# Mutations in an antibody Fv modelled against a bacterial DUF3782 domain-containing protein

Target sequence: MVVNGKEAIAIEVKSKLSQDDVDEHLERLGKFKRLLPRYQSFNLLGAVAAMVIPGDVARYAYRKGLFVIAQSGEDLVILNDGKFKPQAW

Starting Fv: VH: QVQLVESGPGLVQPSQSLSITCTVSGFSHPLYYSHWVRQSPGKGLEWLGVILVSGSTYYNAAFISRLSITKDNSKSQVFFKMNSLQPNDTAVYYCDRRHLILENAVYWGQGTLVTVSA VL: DVLMTQSPLSLPVSLGDQASISCRSSQTVQNADGINFLEWYLQKPGQSPKLLIYKASNLKYGVPDRFSGSGSGTDFTLKISRVEAEDLGVYYCFQSYYDESTFGGGTKLEIK

The predicted pose of the binder on its target:
Amino acid sequence: MVVNGKEAIAIEVKSKLSQDDVDEHLERLGKFKRLLPRYQSFNLLGAVAAMVIPGDVARYAYRKGLFVIAQSGEDLVILNDGKFKPQAW
Amino acid sequence: QVQLVESGPGLVQPSQSLSITCTVSGFSHPLYYSHWVRQSPGKGLEWLGVILVSGSTYYNAAFISRLSITKDNSKSQVFFKMNSLQPNDTAVYYCDRRHLILENAVYWGQGTLVTVSA
Amino acid sequence: DVLMTQSPLSLPVSLGDQASISCRSSQTVQNADGINFLEWYLQKPGQSPKLLIYKASNLKYGVPDRFSGSGSGTDFTLKISRVEAEDLGVYYCFQSYYDESTFGGGTKLEIK
């Protein structure tokens, strides 16, 4: 959970990302503000991060409005392009 | 290497509008948000507004009636527009770029001087 | 409309001195999780502001460890353990917790 004072991003981190991981994270995002009501006024964004992201899973997460982050050692690579429109929760 | 460049008009006549484009060179992606700040000659920093990763905007209340901040992520550009300029709006105008996750990734442009003639 | 008050307005020092700059906010800038949305900037003559410290106490990468930030809620302090010539300029605190973000008025660090 990372915050900049006005918006927050919840990041699910895996070694290899599956569609089930994406679906579970989407479900947690849908419940997030109910479980943590102190964030009710924040714009909530979602992301998934993994070292291995199958192409079809990356496209699935993209279509669901999630940021998709590949981790290579110490580097982070954002797979979303400039046309991406994040879902707010 | 990430560089921010503000592109503005330099000289503006009173009552006219100011448009500044902040362009980022290097990799473009949607996890950045941008503050806009100005500094009148010999004065301190004045916050004007922000456009967030989500696209939501917040403005300094003194400017909200004449200020608009928008962006185009596909072009790595943030747009600043301020209407009804007066001589006391003469200042150096800055944009910044801040990564929501990589909190050390904070970059500032060199600023663009805008002079409103008397 | 959160007022950020810095003191002193001018801080004359000799090189090697310890320096301490205060920033006070009219309302808390700490959220319910204890995060302080308070930053410190240095602006050298003719340059853009440069971030030194974020979230009150986190040193930006590349900033020398002679800089430190402390405080919470409404009272914040920037310290320089041994001032060097490259540290001279104007220091600003900045809050980003509320809809309107605000800078402090600035503190000029200068040679006696």

The site on the DUF3782 protein combined hydrophobic strand residues (Ile9, Ile11, Leu45, Phe67, Leu76, Ile78) with the Val3–Glu7 segment and nearby Arg38, Tyr39 and Asn43. Antibody positions are marked VH or VL and numbered sequentially along each chain. All structures and binding changes were computed, and none was measured in the laboratory.

## VH p.Leu52Trp + VL p.Asp33Ser + VL p.Phe37Val + VL p.Ser96Phe

This mutant was predicted to weaken binding relative to the starting Fv. VL Ser33 lost the aspartate's salt bridge to target Arg38 and hydrogen bond to Tyr39, while VL Val37 gave up most of the phenylalanine's packing on Val3–Gly5. VH Trp52 and VL Phe96 both reached target Asn4 and Gly5 but left Lys6. The new aromatic contacts apparently did not offset these losses.

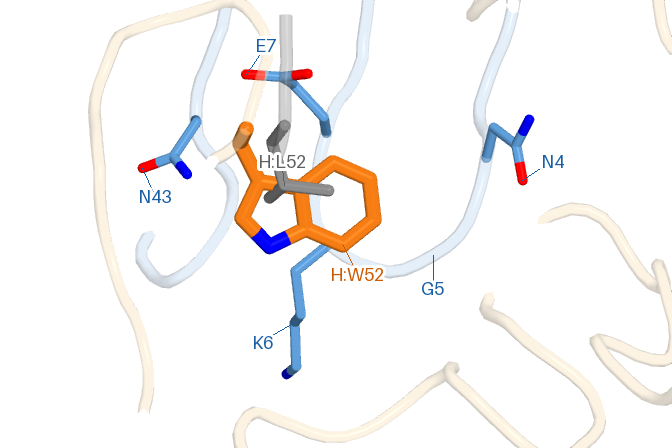
VH p.Leu52Trp near target Asn4–Glu7, with the old side chain gray, the new one orange and target residues blue. The close-ups each come from a single predicted structure, whose polar contacts are dashed; only those that persist from model to model count as bonds in the text.

## VH p.Ser54Lys + VH p.Ile101Asn + VL p.Asp33Gln + VL p.Asp99Ser

Predicted binding weakened sharply, and the complex could not be modelled reliably. Previously, VH Ser54 had hydrogen-bonded to target Glu7 and Asn43, VH Ile101 had packed against Ile9 and Ile11, and VL Asp33 had paired with Arg38. VL Asp99 had only grazed Lys6. Disturbing polar and hydrophobic anchors together may have been responsible.

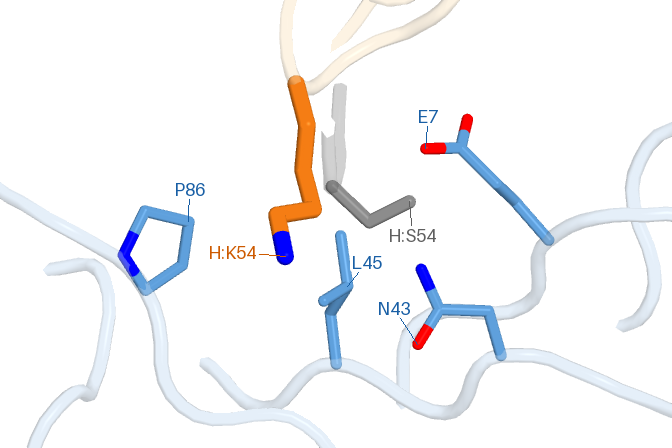
VH p.Ser54Lys with target Glu7, Asn43 and Leu45.

## VH p.His29Ser + VL p.Asp99Asn

This pair left predicted binding essentially unchanged and was not retained. VH Ser29 lost most of the histidine's contact with target Ile78, and VL Asn99 stayed at the fringe of Lys6. Neither original side chain appeared essential.

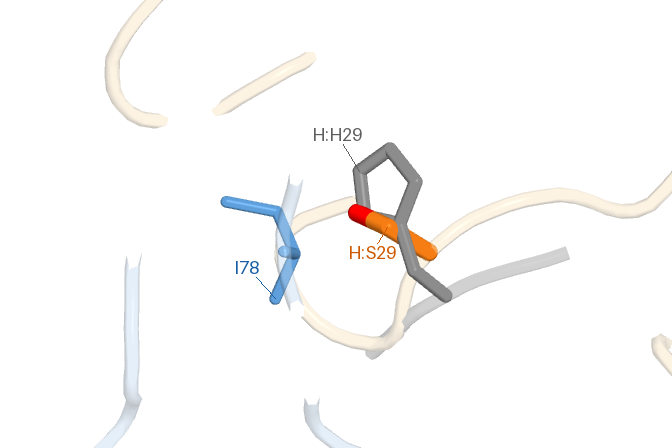
VH p.His29Ser beside target Ile78.

## VH p.Pro30Val + VH p.Leu100Met

These mutations were predicted to strengthen binding and became the running best. VH Val30 kept the proline's contact with target Phe67. In CDR-H3, Leu100 had touched target Asn4 and Ile9, whereas Met100 also reached Val3, Glu7 and Ala8. The flexible, unbranched side chain plausibly fitted this surface better, although its effect was not isolated.

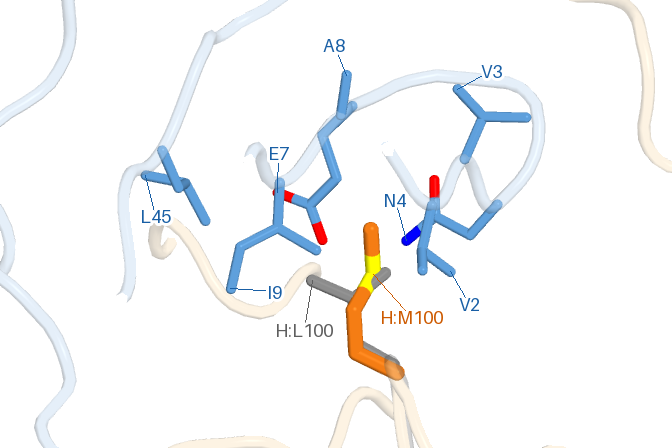
VH p.Leu100Met among target Val3, Asn4, Glu7, Ala8 and Ile9.

## VH p.Ser28Arg + VH p.Val50Ser + VH p.Ser54Asn + VH p.Ser56Ala

The combination was predicted to weaken binding. In CDR-H2, Asn54 still bonded to target Asn43 but held Glu7 only through the backbone, and Ala56 lacked the hydroxyl that had bonded to Asn43. VH Arg28 exchanged a hydrogen bond to the target Asn80 backbone for packing on Asp81, while VH position 50 made no stable contact. The thinner hydrogen-bond network was a likely cause.

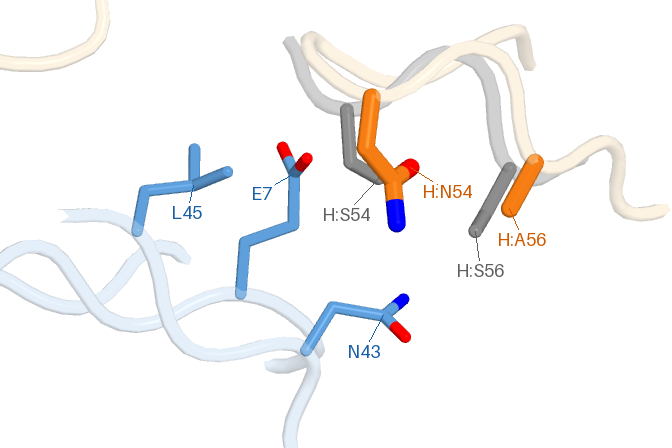
VH p.Ser54Asn + p.Ser56Ala with target Glu7, Asn43 and Leu45.

## VH p.His29Ser + VH p.Val50Gln + VH p.Tyr58His + VH p.Leu102Met

Stronger binding was predicted, and this mutant became the running best. VH Gln50 came to the edge of target Lys6, VH His58 packed on Lys6 as the tyrosine had, and VH Met102 preserved the hydrophobic contact with Leu76. VH position 29 had no stable contact before or after. These small differences did not clearly explain the gain.

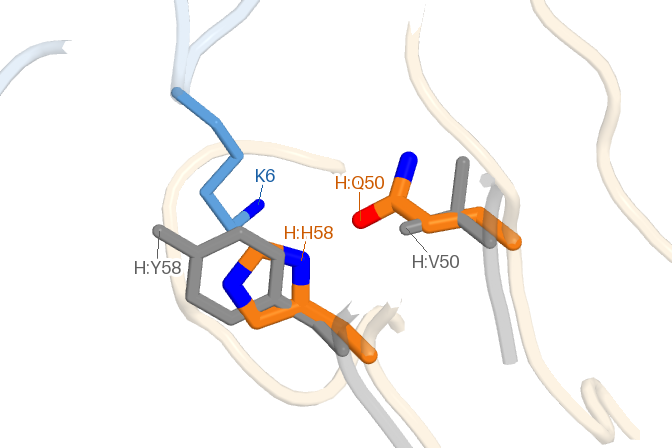
VH p.Tyr58His + p.Val50Gln around target Lys6.

## VH p.Tyr33Ser + VH p.Ile101Phe

This mutant was predicted to weaken binding greatly. VH Ser33 lost most of the tyrosine's packing on target Asn4. VH Phe101 kept target Ile11 but exchanged Ile9 for Val2 and Ile69. The ring may have fitted this patch less well than isoleucine, or the missing tyrosine may have dominated.

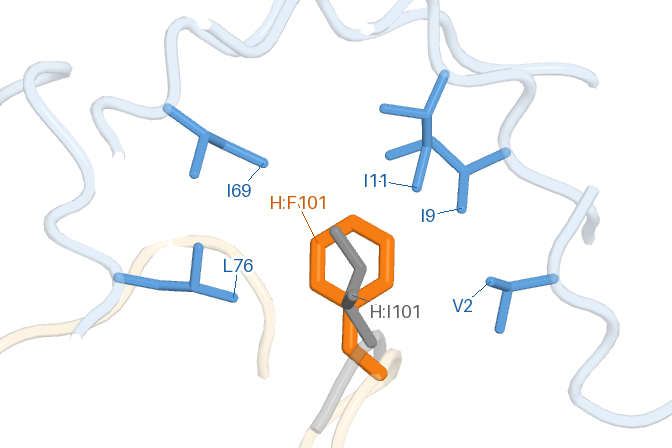
VH p.Ile101Phe among target Val2, Ile9, Ile11 and Ile69.

## VL p.Ile35Ala + VL p.Ser96Arg

No appreciable change in binding was predicted, so the running best stood. VL Ala35 lost a marginal contact with target Val3. VL Arg96 lost the serine's backbone hydrogen bond to Lys6 and only brushed Asn4, while VH Leu52 and His58 also left Lys6. These contacts seemed dispensable in this setting.

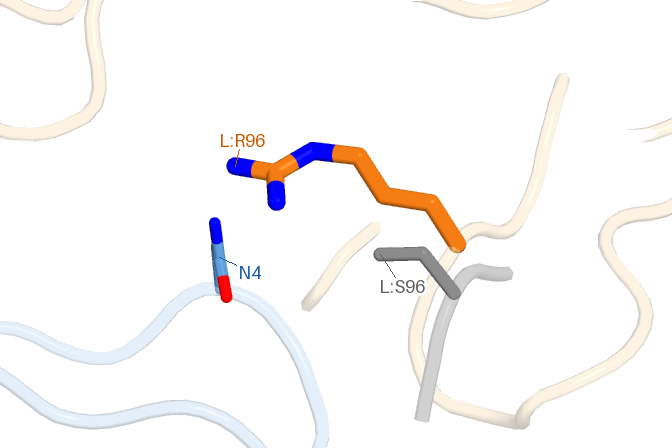
VL p.Ser96Arg beside target Asn4.

## VH p.Leu52Ile + VH p.Ser54Thr

Binding was predicted to weaken severely. VH Ile52 retained packing on target Lys6 and Glu7. VH Thr54 kept the backbone bond to Glu7 but lost the side-chain bonds to Glu7 and Asn43, packing on Leu45 instead. VH Ser56 also lost its bond to Asn43. Threonine's extra methyl group may have displaced the hydroxyl from a tight polar site.

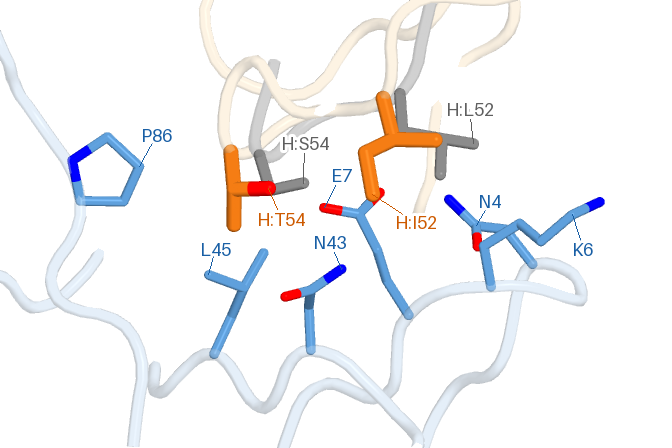
VH p.Ser54Thr + p.Leu52Ile with target Lys6, Glu7, Asn43 and Leu45.

## VH p.Ser28Asp + VH p.Val30Met + VL p.Phe37Trp + VL p.Ser101Ala

These mutations were predicted to weaken binding. VH Asp28 and Met30 both gained packing on target Ile78, VL Trp37 still covered Val3–Gly5, and VL Ala101 lost a faint contact with Lys6. Elsewhere, VH Ile101 left target Ile9 and VH Leu52 left Lys6. A carboxylate against Ile78, or a shift caused by the larger side chains, could have contributed.

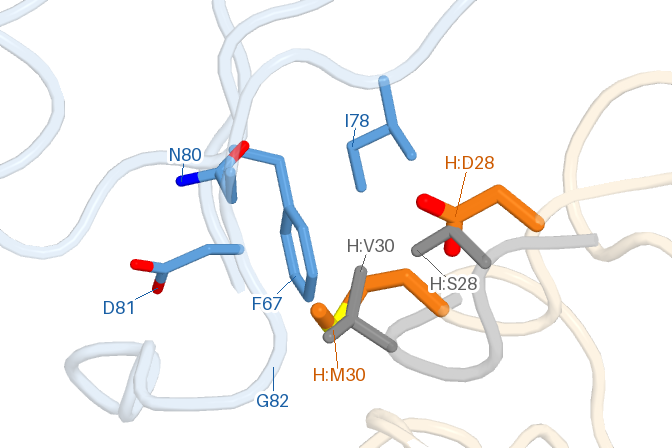
VH p.Val30Met + p.Ser28Asp near target Phe67, Ile78 and Asn80.

## VH p.Val30Leu + VH p.Met100His

Predicted binding stayed about level, and the pair was not adopted. VH Leu30 moved from target Phe67 to Ile78 and Asn80. VH His100 covered much the same surface as methionine, gaining Val2 and losing Ala8. Broad coverage may therefore have mattered more there than side-chain type.

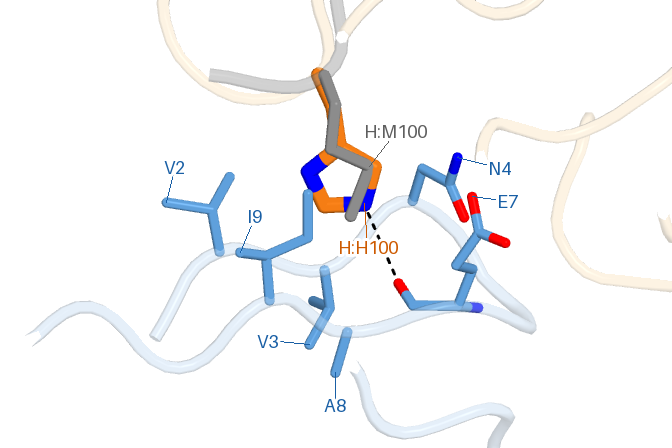
VH p.Met100His against target Val2–Asn4 and Glu7–Ile9.

## VL p.Lys55Ala + VL p.Tyr98Glu

Weaker binding was predicted for this pair. VL Ala55 could not replace the lysine's hydrogen bond to the target Val3 backbone, whereas VL Glu98 kept the backbone bond to Lys6. The lost bond was the more evident explanation, although the glutamate's charge could also have contributed.

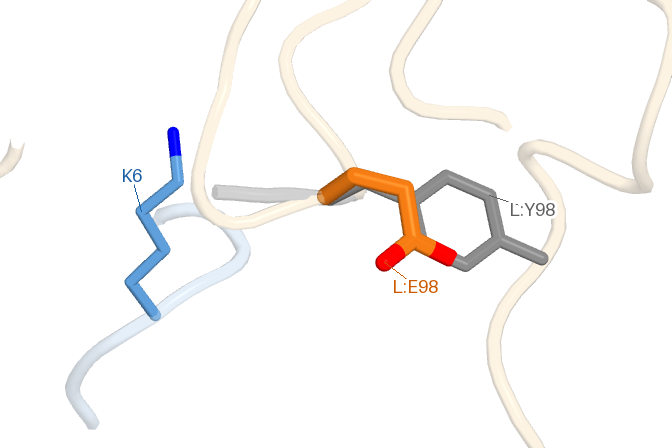
VL p.Tyr98Glu beside target Lys6.

## VH p.Val53Thr + VH p.Ser54Lys

This mutant was predicted to weaken binding. VH Thr53 added a hydrogen bond to target Glu7 but lost valine's packing on Phe67. VH Lys54 lay against Leu45 and Ala88 without forming a salt bridge to Glu7. Only its backbone bond remained, and VH Ser56 again lost Asn43, consistent with a site suited to a small hydroxyl side chain.

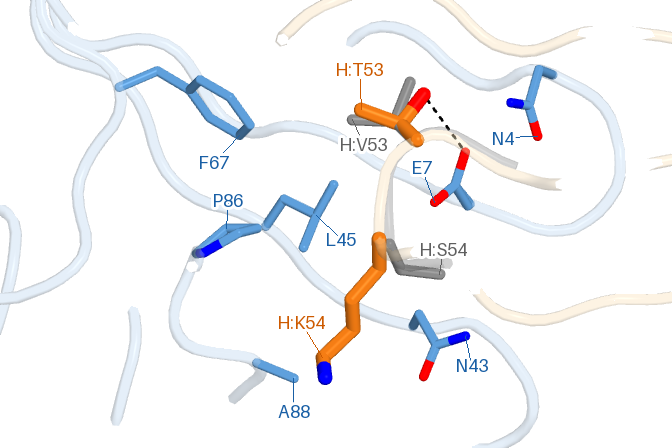
VH p.Ser54Lys + p.Val53Thr with target Glu7, Asn43, Leu45, Phe67 and Ala88.

## VH p.Leu52Ile + VH p.Ser56Arg

The two mutations were predicted to weaken binding. VH Ile52 again preserved its contacts, while VH Arg56 packed on target Asn43 without the serine's hydrogen bond. The decline was smaller than with VH p.Leu52Ile + p.Ser54Thr, suggesting that Thr54 was more disruptive than Arg56.

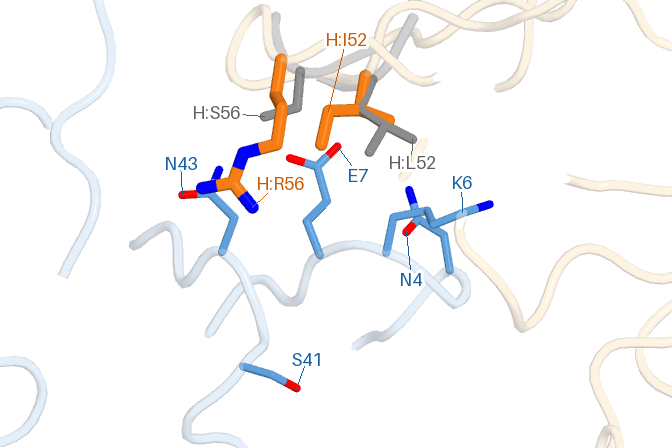
VH p.Leu52Ile + p.Ser56Arg near target Lys6, Glu7 and Asn43.

## VL p.Tyr98His + VL p.Ser101Asn

This CDR-L3 pair was predicted to strengthen binding and became the running best. VL His98 kept the backbone bond to target Lys6. VL Asn101 formed a hydrogen bond to Lys6, which serine had only grazed, probably helped by the longer reach of its amide. VL Ala32 and Asp33 also gained packing on target Arg38 and Tyr39, respectively.

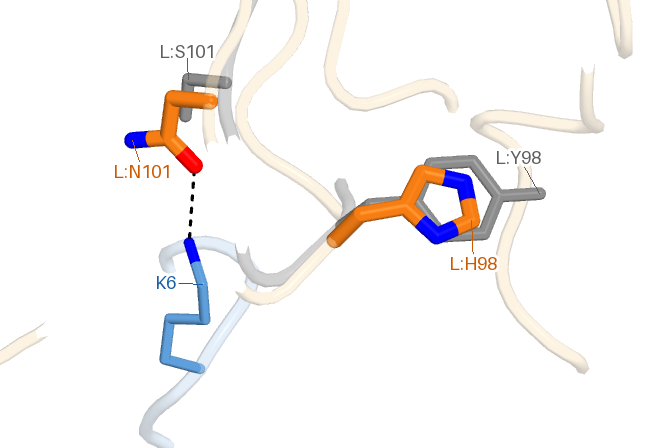
VL p.Tyr98His + p.Ser101Asn around target Lys6.

## Final design and target preferences

The best design carried VH p.His29Ser + p.Pro30Val + p.Val50Gln + p.Tyr58His + p.Leu100Met + p.Leu102Met and VL p.Tyr98His + p.Ser101Asn. It was predicted to bind far more strongly than the starting Fv, with a confidently modelled interface.

Final Fv: VH: QVQLVESGPGLVQPSQSLSITCTVSGFSSVLYYSHWVRQSPGKGLEWLGQILVSGSTHYNAAFISRLSITKDNSKSQVFFKMNSLQPNDTAVYYCDRRHMIMENAVYWGQGTLVTVSA VL: DVLMTQSPLSLPVSLGDQASISCRSSQTVQNADGINFLEWYLQKPGQSPKLLIYKASNLKYGVPDRFSGSGSGTDFTLKISRVEAEDLGVYYCFQSYHDENTFGGGTKLEIK

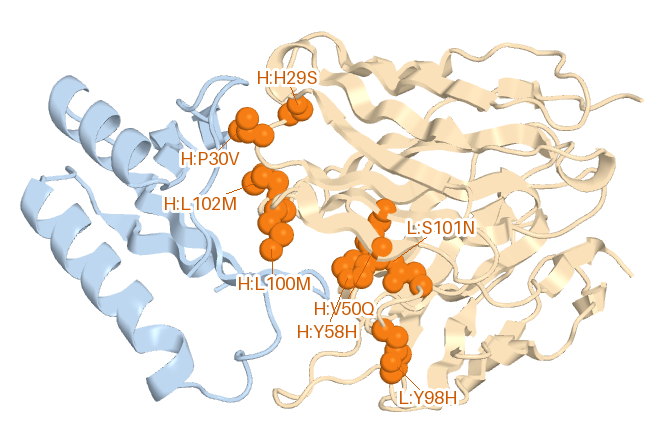
The final complex, with the target pale blue, the Fv pale orange and mutated side chains as orange spheres.

Because mutations were always combined, preferences at single positions remained inferences. The predictions favored aliphatic side chains over the target's hydrophobic strands: VH Val30, Leu31 and Val53 around Leu45, Phe67 and Ile78, Ile101 on Ile9 and Ile11, and Met102 on Leu76. VH position 100 suited broad coverage by methionine or histidine, and aromatic VH Tyr33 and VL Phe37 covered target Asn4.

On the polar side, the predictions favored small hydroxyls at VH 54 and 56 for target Glu7 and Asn43, aspartate at VL 33 for Arg38 and Tyr39, and lysine at VL 55 for the Val3 backbone. Target Lys6 accepted neutral amides, with both VH Gln50 and VL Asn101 hydrogen-bonding to it in the final model.

The clearest changes to avoid were replacements of VH Ser54, Ser56 or Ile101 and removal of the VL Asp33 charge. Every mutant carrying one was predicted to weaken binding, even when it added packing elsewhere.